# Reshaping an antibody Fv against a site-specific integrase

Our target is a site-specific integrase from Actinomycetes, possibly just one domain of it.

Target sequence: MHDKRDEAVQVLIEEFLTSRATRKPSPHTQAAYRRDLVAVAALAAELATPPLPLDALSIEALSPRLMRAAFARFAADRAAASVGRAWSTWNGFFSFLVAEQVVAGNPMPAVGRPRAPLPVPKPLRGEDTPERL

Starting Fv, numbered sequentially along each chain: VH: DVQLQESGPSLVKPSQTLSLTCSVTGDTRRVRLLSWIRKFPGNRLEYMGFVFLSRSTFYNPSLKSRISITRDTSKNQYYLDLNSVTTEDTATYYCANRLLEYWGQGTLVTVSA VL: DIVLTQSPATLSVTPGNSVSLSCRASQSVDNILHWYQQKSHESPRLLIKYATYRVSGIPSRFSGSGSGTDFTLSINSVETEDFGMYFCQQSYDLPFTFGGGTKLEIK

Every structure and binding outcome here is a computational prediction, not a measured result.

## Round 1: VH F58L and VL L94P

For the variant with VH F58L and VL L94P, we'd expect much weaker binding than for the starting design, our current lead. VH L58 leans on target T22, which the phenylalanine only grazes. But proline at VL 94 keeps target A21 and lets go of T22, and VH F50 loses T22 as well. Poorer packing around that threonine may be the cost, though we can't separate the two replacements. We keep neither.

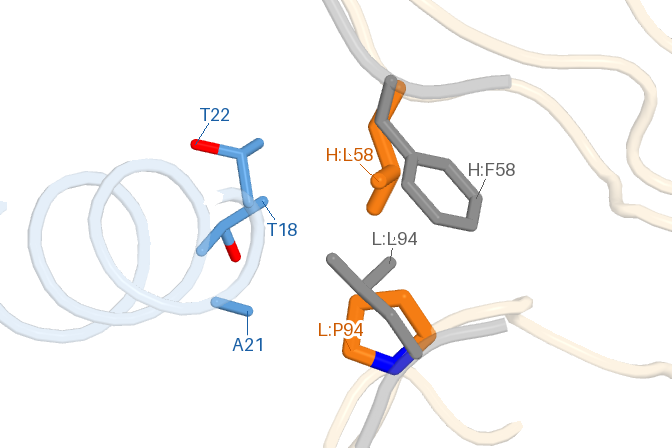
VL L94P and VH F58L beside target T18, A21 and T22, with old side chains gray, new ones orange and target residues blue. Here and below, any dashes link polar atoms that lie close in one sampled model; the description keeps to bonds found in a majority of the models.

## Round 2: VH L53V

If we introduce VH L53V, binding is predicted to weaken. Leucine lies against target E100 and Q101, with a backbone hydrogen bond to E100. Valine keeps the bond and the Q101 contact but loses the packing against E100, plausibly because it is a carbon shorter. Leucine stays.

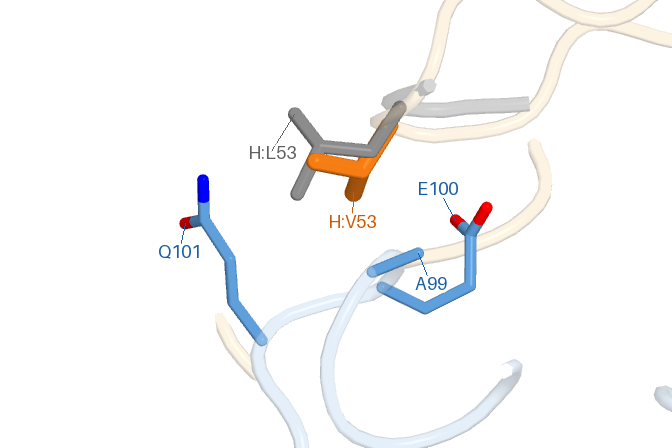
VH L53V with target A99, E100 and Q101.

## Round 3: VH F58L and VL F96V

For this binder, VH F58L with VL F96V severely hinders predicted binding. In the current lead, VL F96 rests on target T18 and VH F58 brushes target T22. The variant can't be placed reliably, so its contacts are unknown. Losing aromatic cover over these threonines could matter, but either replacement might be responsible, and we drop both.

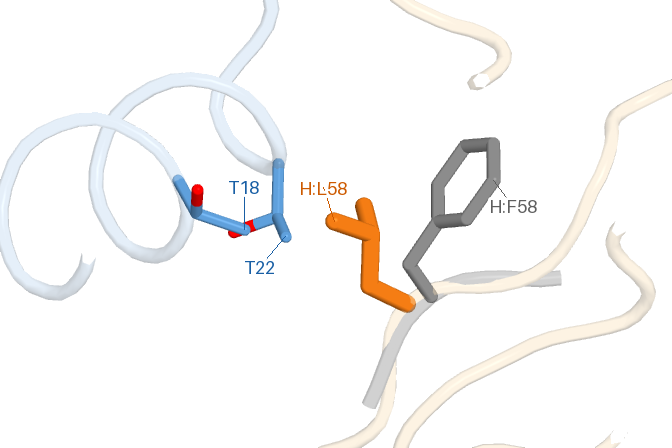
VH F58L near target T18 and T22, with the variant overlaid on the earlier design's pose.

## Round 4: VH R98W

With VH R98W, we'd expect binding on par with the current lead's. Arginine only skims target V11 and E15, while tryptophan spreads across target E14, E15 and T18. Meanwhile VH R32 picks up target E100 but loses its salt bridge to target E7. Perhaps the added packing and the lost charge pairing cancel out. We stay with arginine.

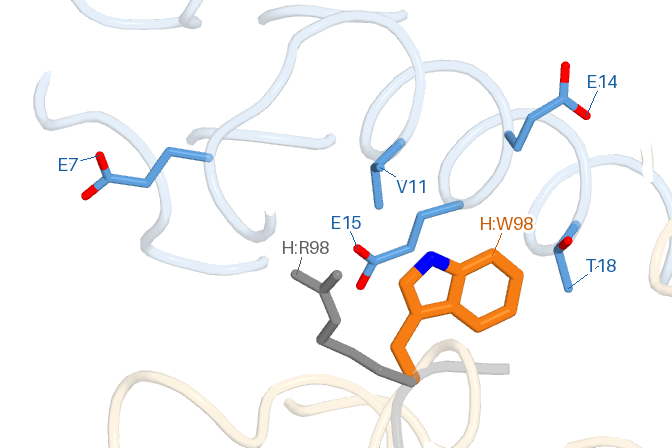
VH R98W among target E7, V11, E14, E15 and T18.

## Round 5: VH F52T and VH T57Q

If VH F52T and VH T57Q go in together, modelled binding weakens sharply. Consider where VH F52 sits: its ring touches target E15, T18, S19, F96 and E100, whereas VH T57 hardly reaches target T22. A small threonine is unlikely to fill the ring's place, so we suspect that replacement. Still, it isn't tested alone, and the variant has no dependable binding geometry. Both are discarded.

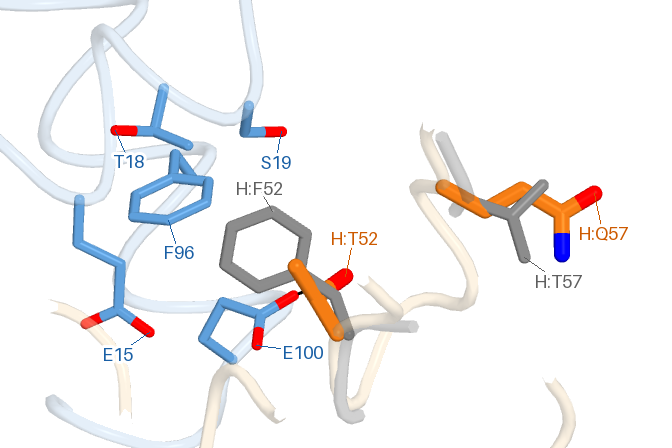
VH F52T and VH T57Q with target E15, T18, S19, F96 and E100.

## Round 6: VH S56I

VH S56I helps predicted binding. Serine has no lasting partner on the target, while isoleucine just reaches target S19 and T22. A larger, nonpolar side chain may extend the patch around VH F52, although such light contact is only a partial explanation. This variant becomes the current lead.

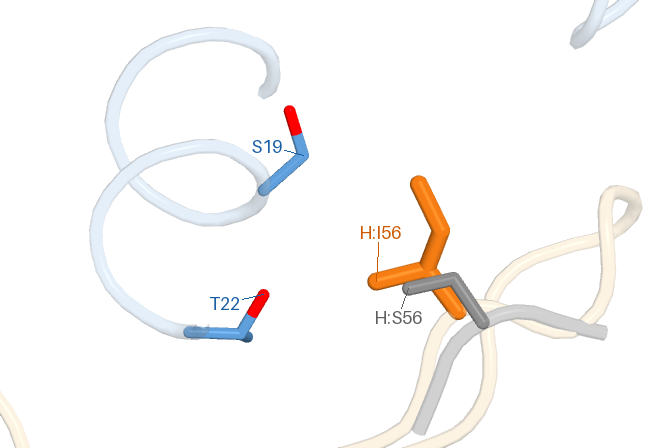
VH S56I next to target S19 and T22.

## Round 7: VH R98N and VL D93E

For the variant with VH R98N and VL D93E, we'd expect stronger binding than the current lead's. VH R98 lies against target E15; the asparagine instead hydrogen-bonds to target D6, and VH R32 gains contact with target L12. Neither acid at VL 93 engages the target consistently. A compact amide may suit this acidic surface, but this round alone can't assign the credit. We carry both forward.

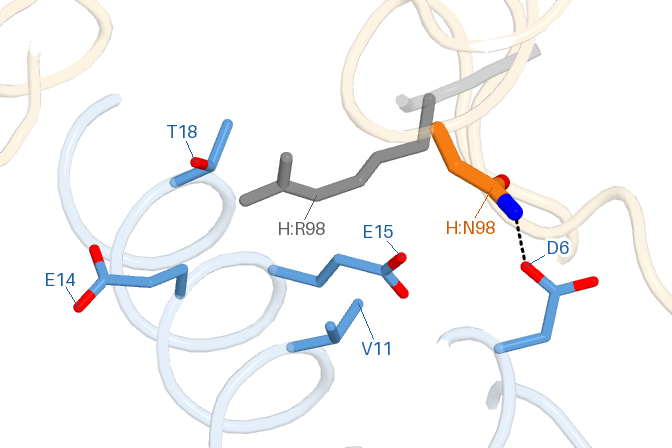
VH R98N with target D6, V11, E14, E15 and T18.

## Round 8: VH S54G

If we make VH S54G, binding is predicted to fall steeply. Serine holds target E100 through both backbone and side-chain hydrogen bonds, and glycine keeps neither. The binder shifts: VH L53 loses its own backbone bond to E100, and VH R32 leaves target L12 and V102. New contacts, including a salt bridge from VH R55 to target E100, apparently don't compensate. We infer that serine anchors this loop, and we retain it.

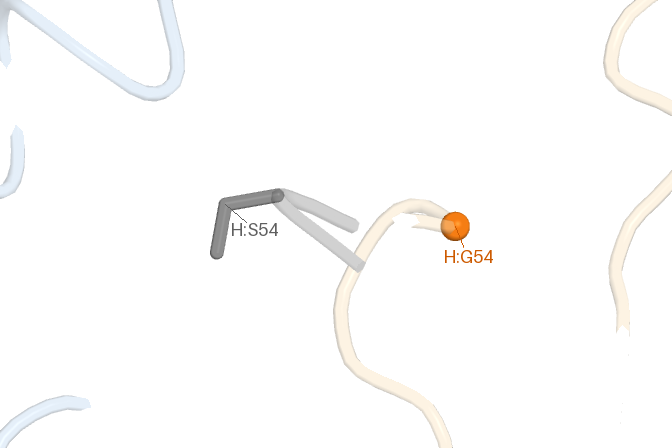
VH S54G, with the old binder overlaid on the new pose.

## Round 9: VL V55A

VL V55A is binding-neutral in the model. Valine makes only glancing contact with target R5 and alanine loses it, so there seems to be little at stake. The current lead is unchanged.

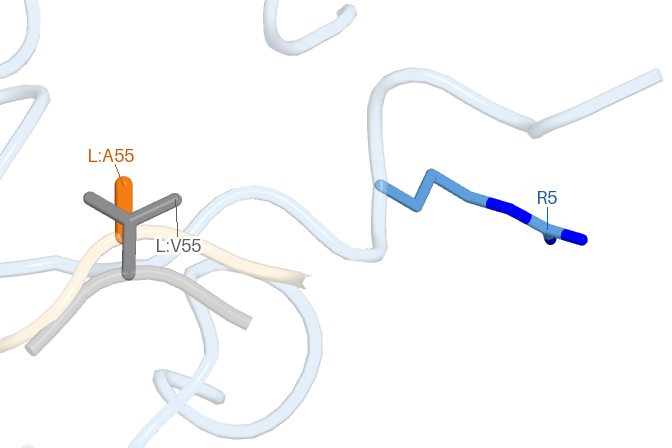
VL V55A near target R5.

## Round 10: VL E93D

For VL E93D, which restores the original aspartate, we'd expect binding to match the current lead's. Neither side chain holds on to the target. That also tells us something about round 7: its predicted gain most likely comes from VH R98N. The lead keeps VL E93.

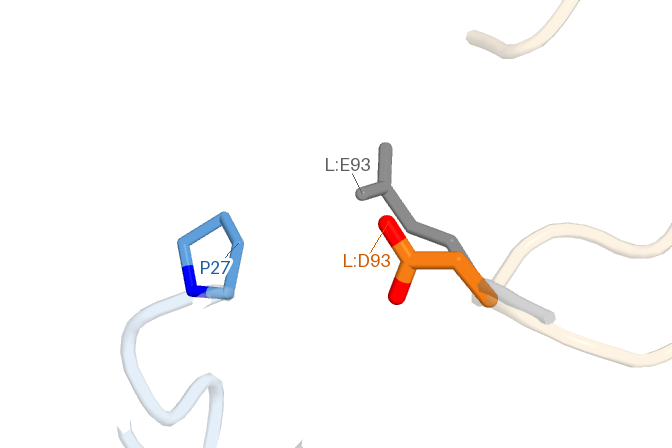
VL E93D with target P27.

## Round 11: VH L33T and VH L53H

If VH L33T and VH L53H are introduced, predicted binding weakens. VH 33 trades a faint contact with target T18 for one with target E15. Histidine preserves leucine's contacts with target E100 and Q101 and even adds a hydrogen bond to Q101. So the contacts don't explain the decline, and we can't pin it on either replacement. Neither goes forward.

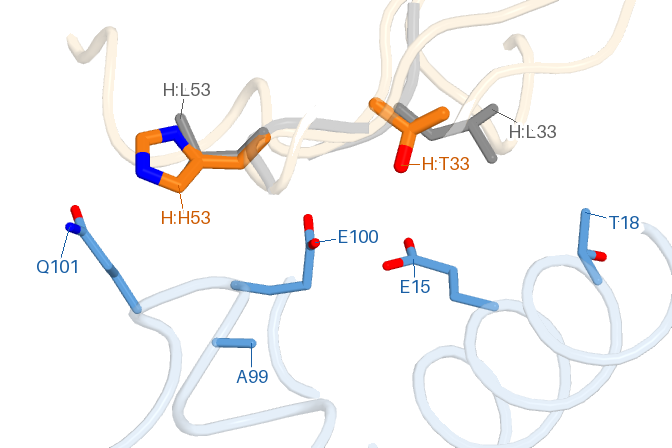
VH L53H and VH L33T with target E15, T18, A99, E100 and Q101.

## Round 12: VH L53R and VL I32V

Together, VH L53R and VL I32V are predicted to be binding-neutral. Arginine keeps the backbone bond and packing at target E100 and adds a hydrogen bond to that residue's backbone, but gives up target Q101. Its long stem may stand in for leucine. VL 32 swaps target R34 for target E14. We keep the current lead.

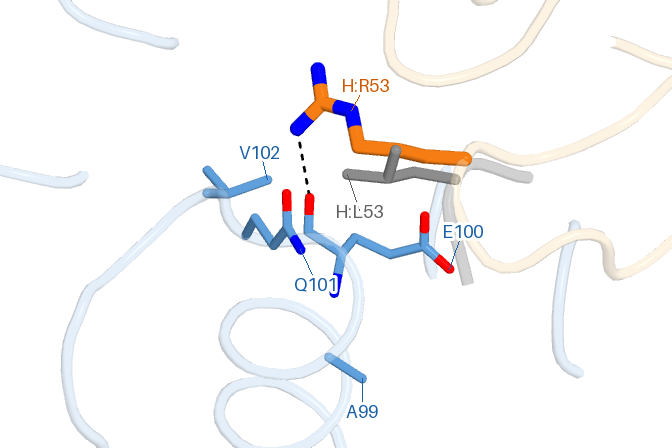
VH L53R beside target A99, E100, Q101 and V102.

## Round 13: VH E101Y

For the VH E101Y variant, we'd expect about the same binding as the current lead's. Glutamate forms a salt bridge with target R5, but it also sits near the negative charge of target D6. Tyrosine engages neither, so attraction and repulsion may be disappearing together. Glutamate remains.

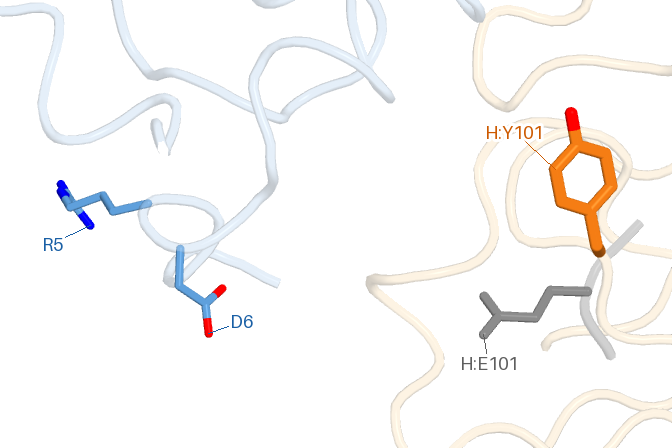
VH E101Y with target R5 and D6.

## Round 14: VL Y92R

If we put in VL Y92R, computed binding becomes far weaker. Tyrosine lies against target R34, and an aromatic ring is a good partner for arginine. A second positive charge there could be repelled, though the model finds no trustworthy placement in which to check this. We hold on to tyrosine.

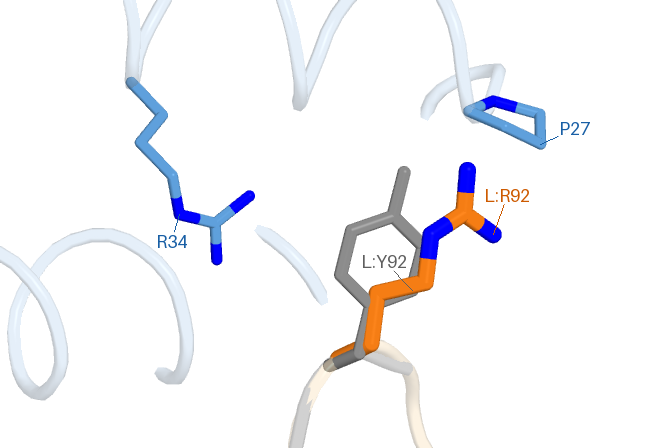
VL Y92R near target P27 and R34, with the variant overlaid on the earlier design's pose.

## Round 15: VL K49Y

VL K49Y, a framework replacement, helps modelled binding. Lysine scarcely meets target R5, whereas tyrosine settles against it, plausibly exchanging charge repulsion for useful packing. Its neighbors join in: VL I32 reaches target E14, VL Y50 reaches target V11, and VL Y53 hydrogen-bonds to target D55, although VH R32 loses target L12. This variant becomes the current lead.

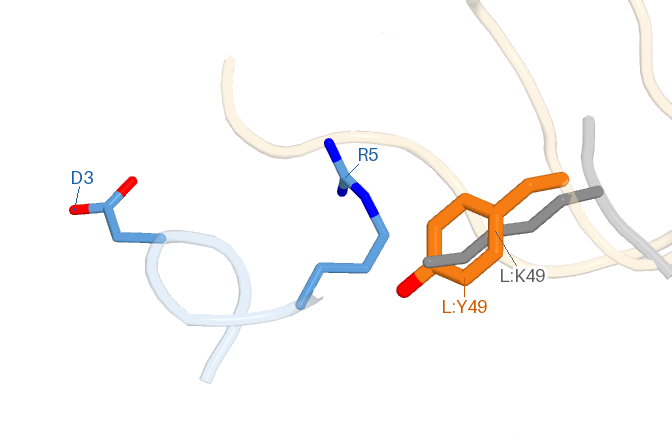
VL K49Y beside target D3 and R5.

## Round 16: VH R30K

With VH R30K, we'd expect binding level with the current lead's. Arginine lies against target D6, forms a salt bridge with it, and hydrogen-bonds to the backbone of target D3. Lysine keeps only the salt bridge, which suggests the other contacts add little. Arginine stays.

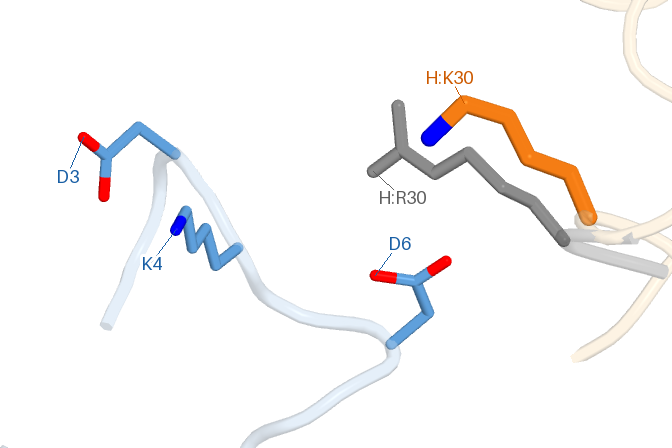
VH R30K with target D3, K4 and D6.

## VH S56I, VH R98N, VL K49Y and VL D93E together

Our best design carries these four replacements. It is predicted to bind far better than the starting Fv, and its interface is modelled with confidence.

Final sequence: VH: DVQLQESGPSLVKPSQTLSLTCSVTGDTRRVRLLSWIRKFPGNRLEYMGFVFLSRITFYNPSLKSRISITRDTSKNQYYLDLNSVTTEDTATYYCANNLLEYWGQGTLVTVSA VL: DIVLTQSPATLSVTPGNSVSLSCRASQSVDNILHWYQQKSHESPRLLIYYATYRVSGIPSRFSGSGSGTDFTLSINSVETEDFGMYFCQQSYELPFTFGGGTKLEIK

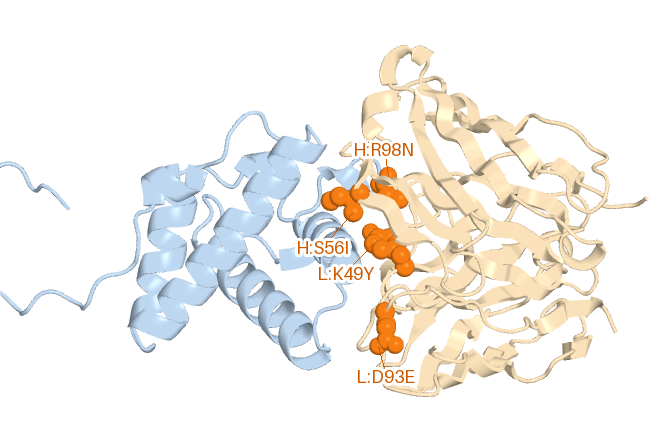
The whole final complex, with the target pale blue, the binder pale orange and side chains that differ from the start as orange spheres.

So what does this target want? At the center, the predictions favor an aromatic VH F52 against target E15, T18, S19 and F96, and a hydrogen-bonding VH S54 at target E100. Between them, VH 53 does well with leucine and seems to tolerate arginine. Around target T18, A21 and T22, the predictions favor nonpolar bulk, supplied by VH F50, VH I56, VL L94 and VL F96.

Facing target D6 and E15, the favored design offers positive charges at VH 30 and VH 32 and a small amide at VH 98, whose hydrogen bond goes to E15 in the final model. Against target R5 and R34, the predictions prefer tyrosines, at VL 49 and VL 92 respectively. VL 55, VL 93 and VH 101 tolerate the replacements we try.

The predictions argue against positive charges at those two tyrosine positions, glycine at VH 54 and valine at VH 53. Less certainly, since these replacements come in pairs, they also argue against shrinking VH F52, VH F58 or VL F96, or putting proline at VL 94.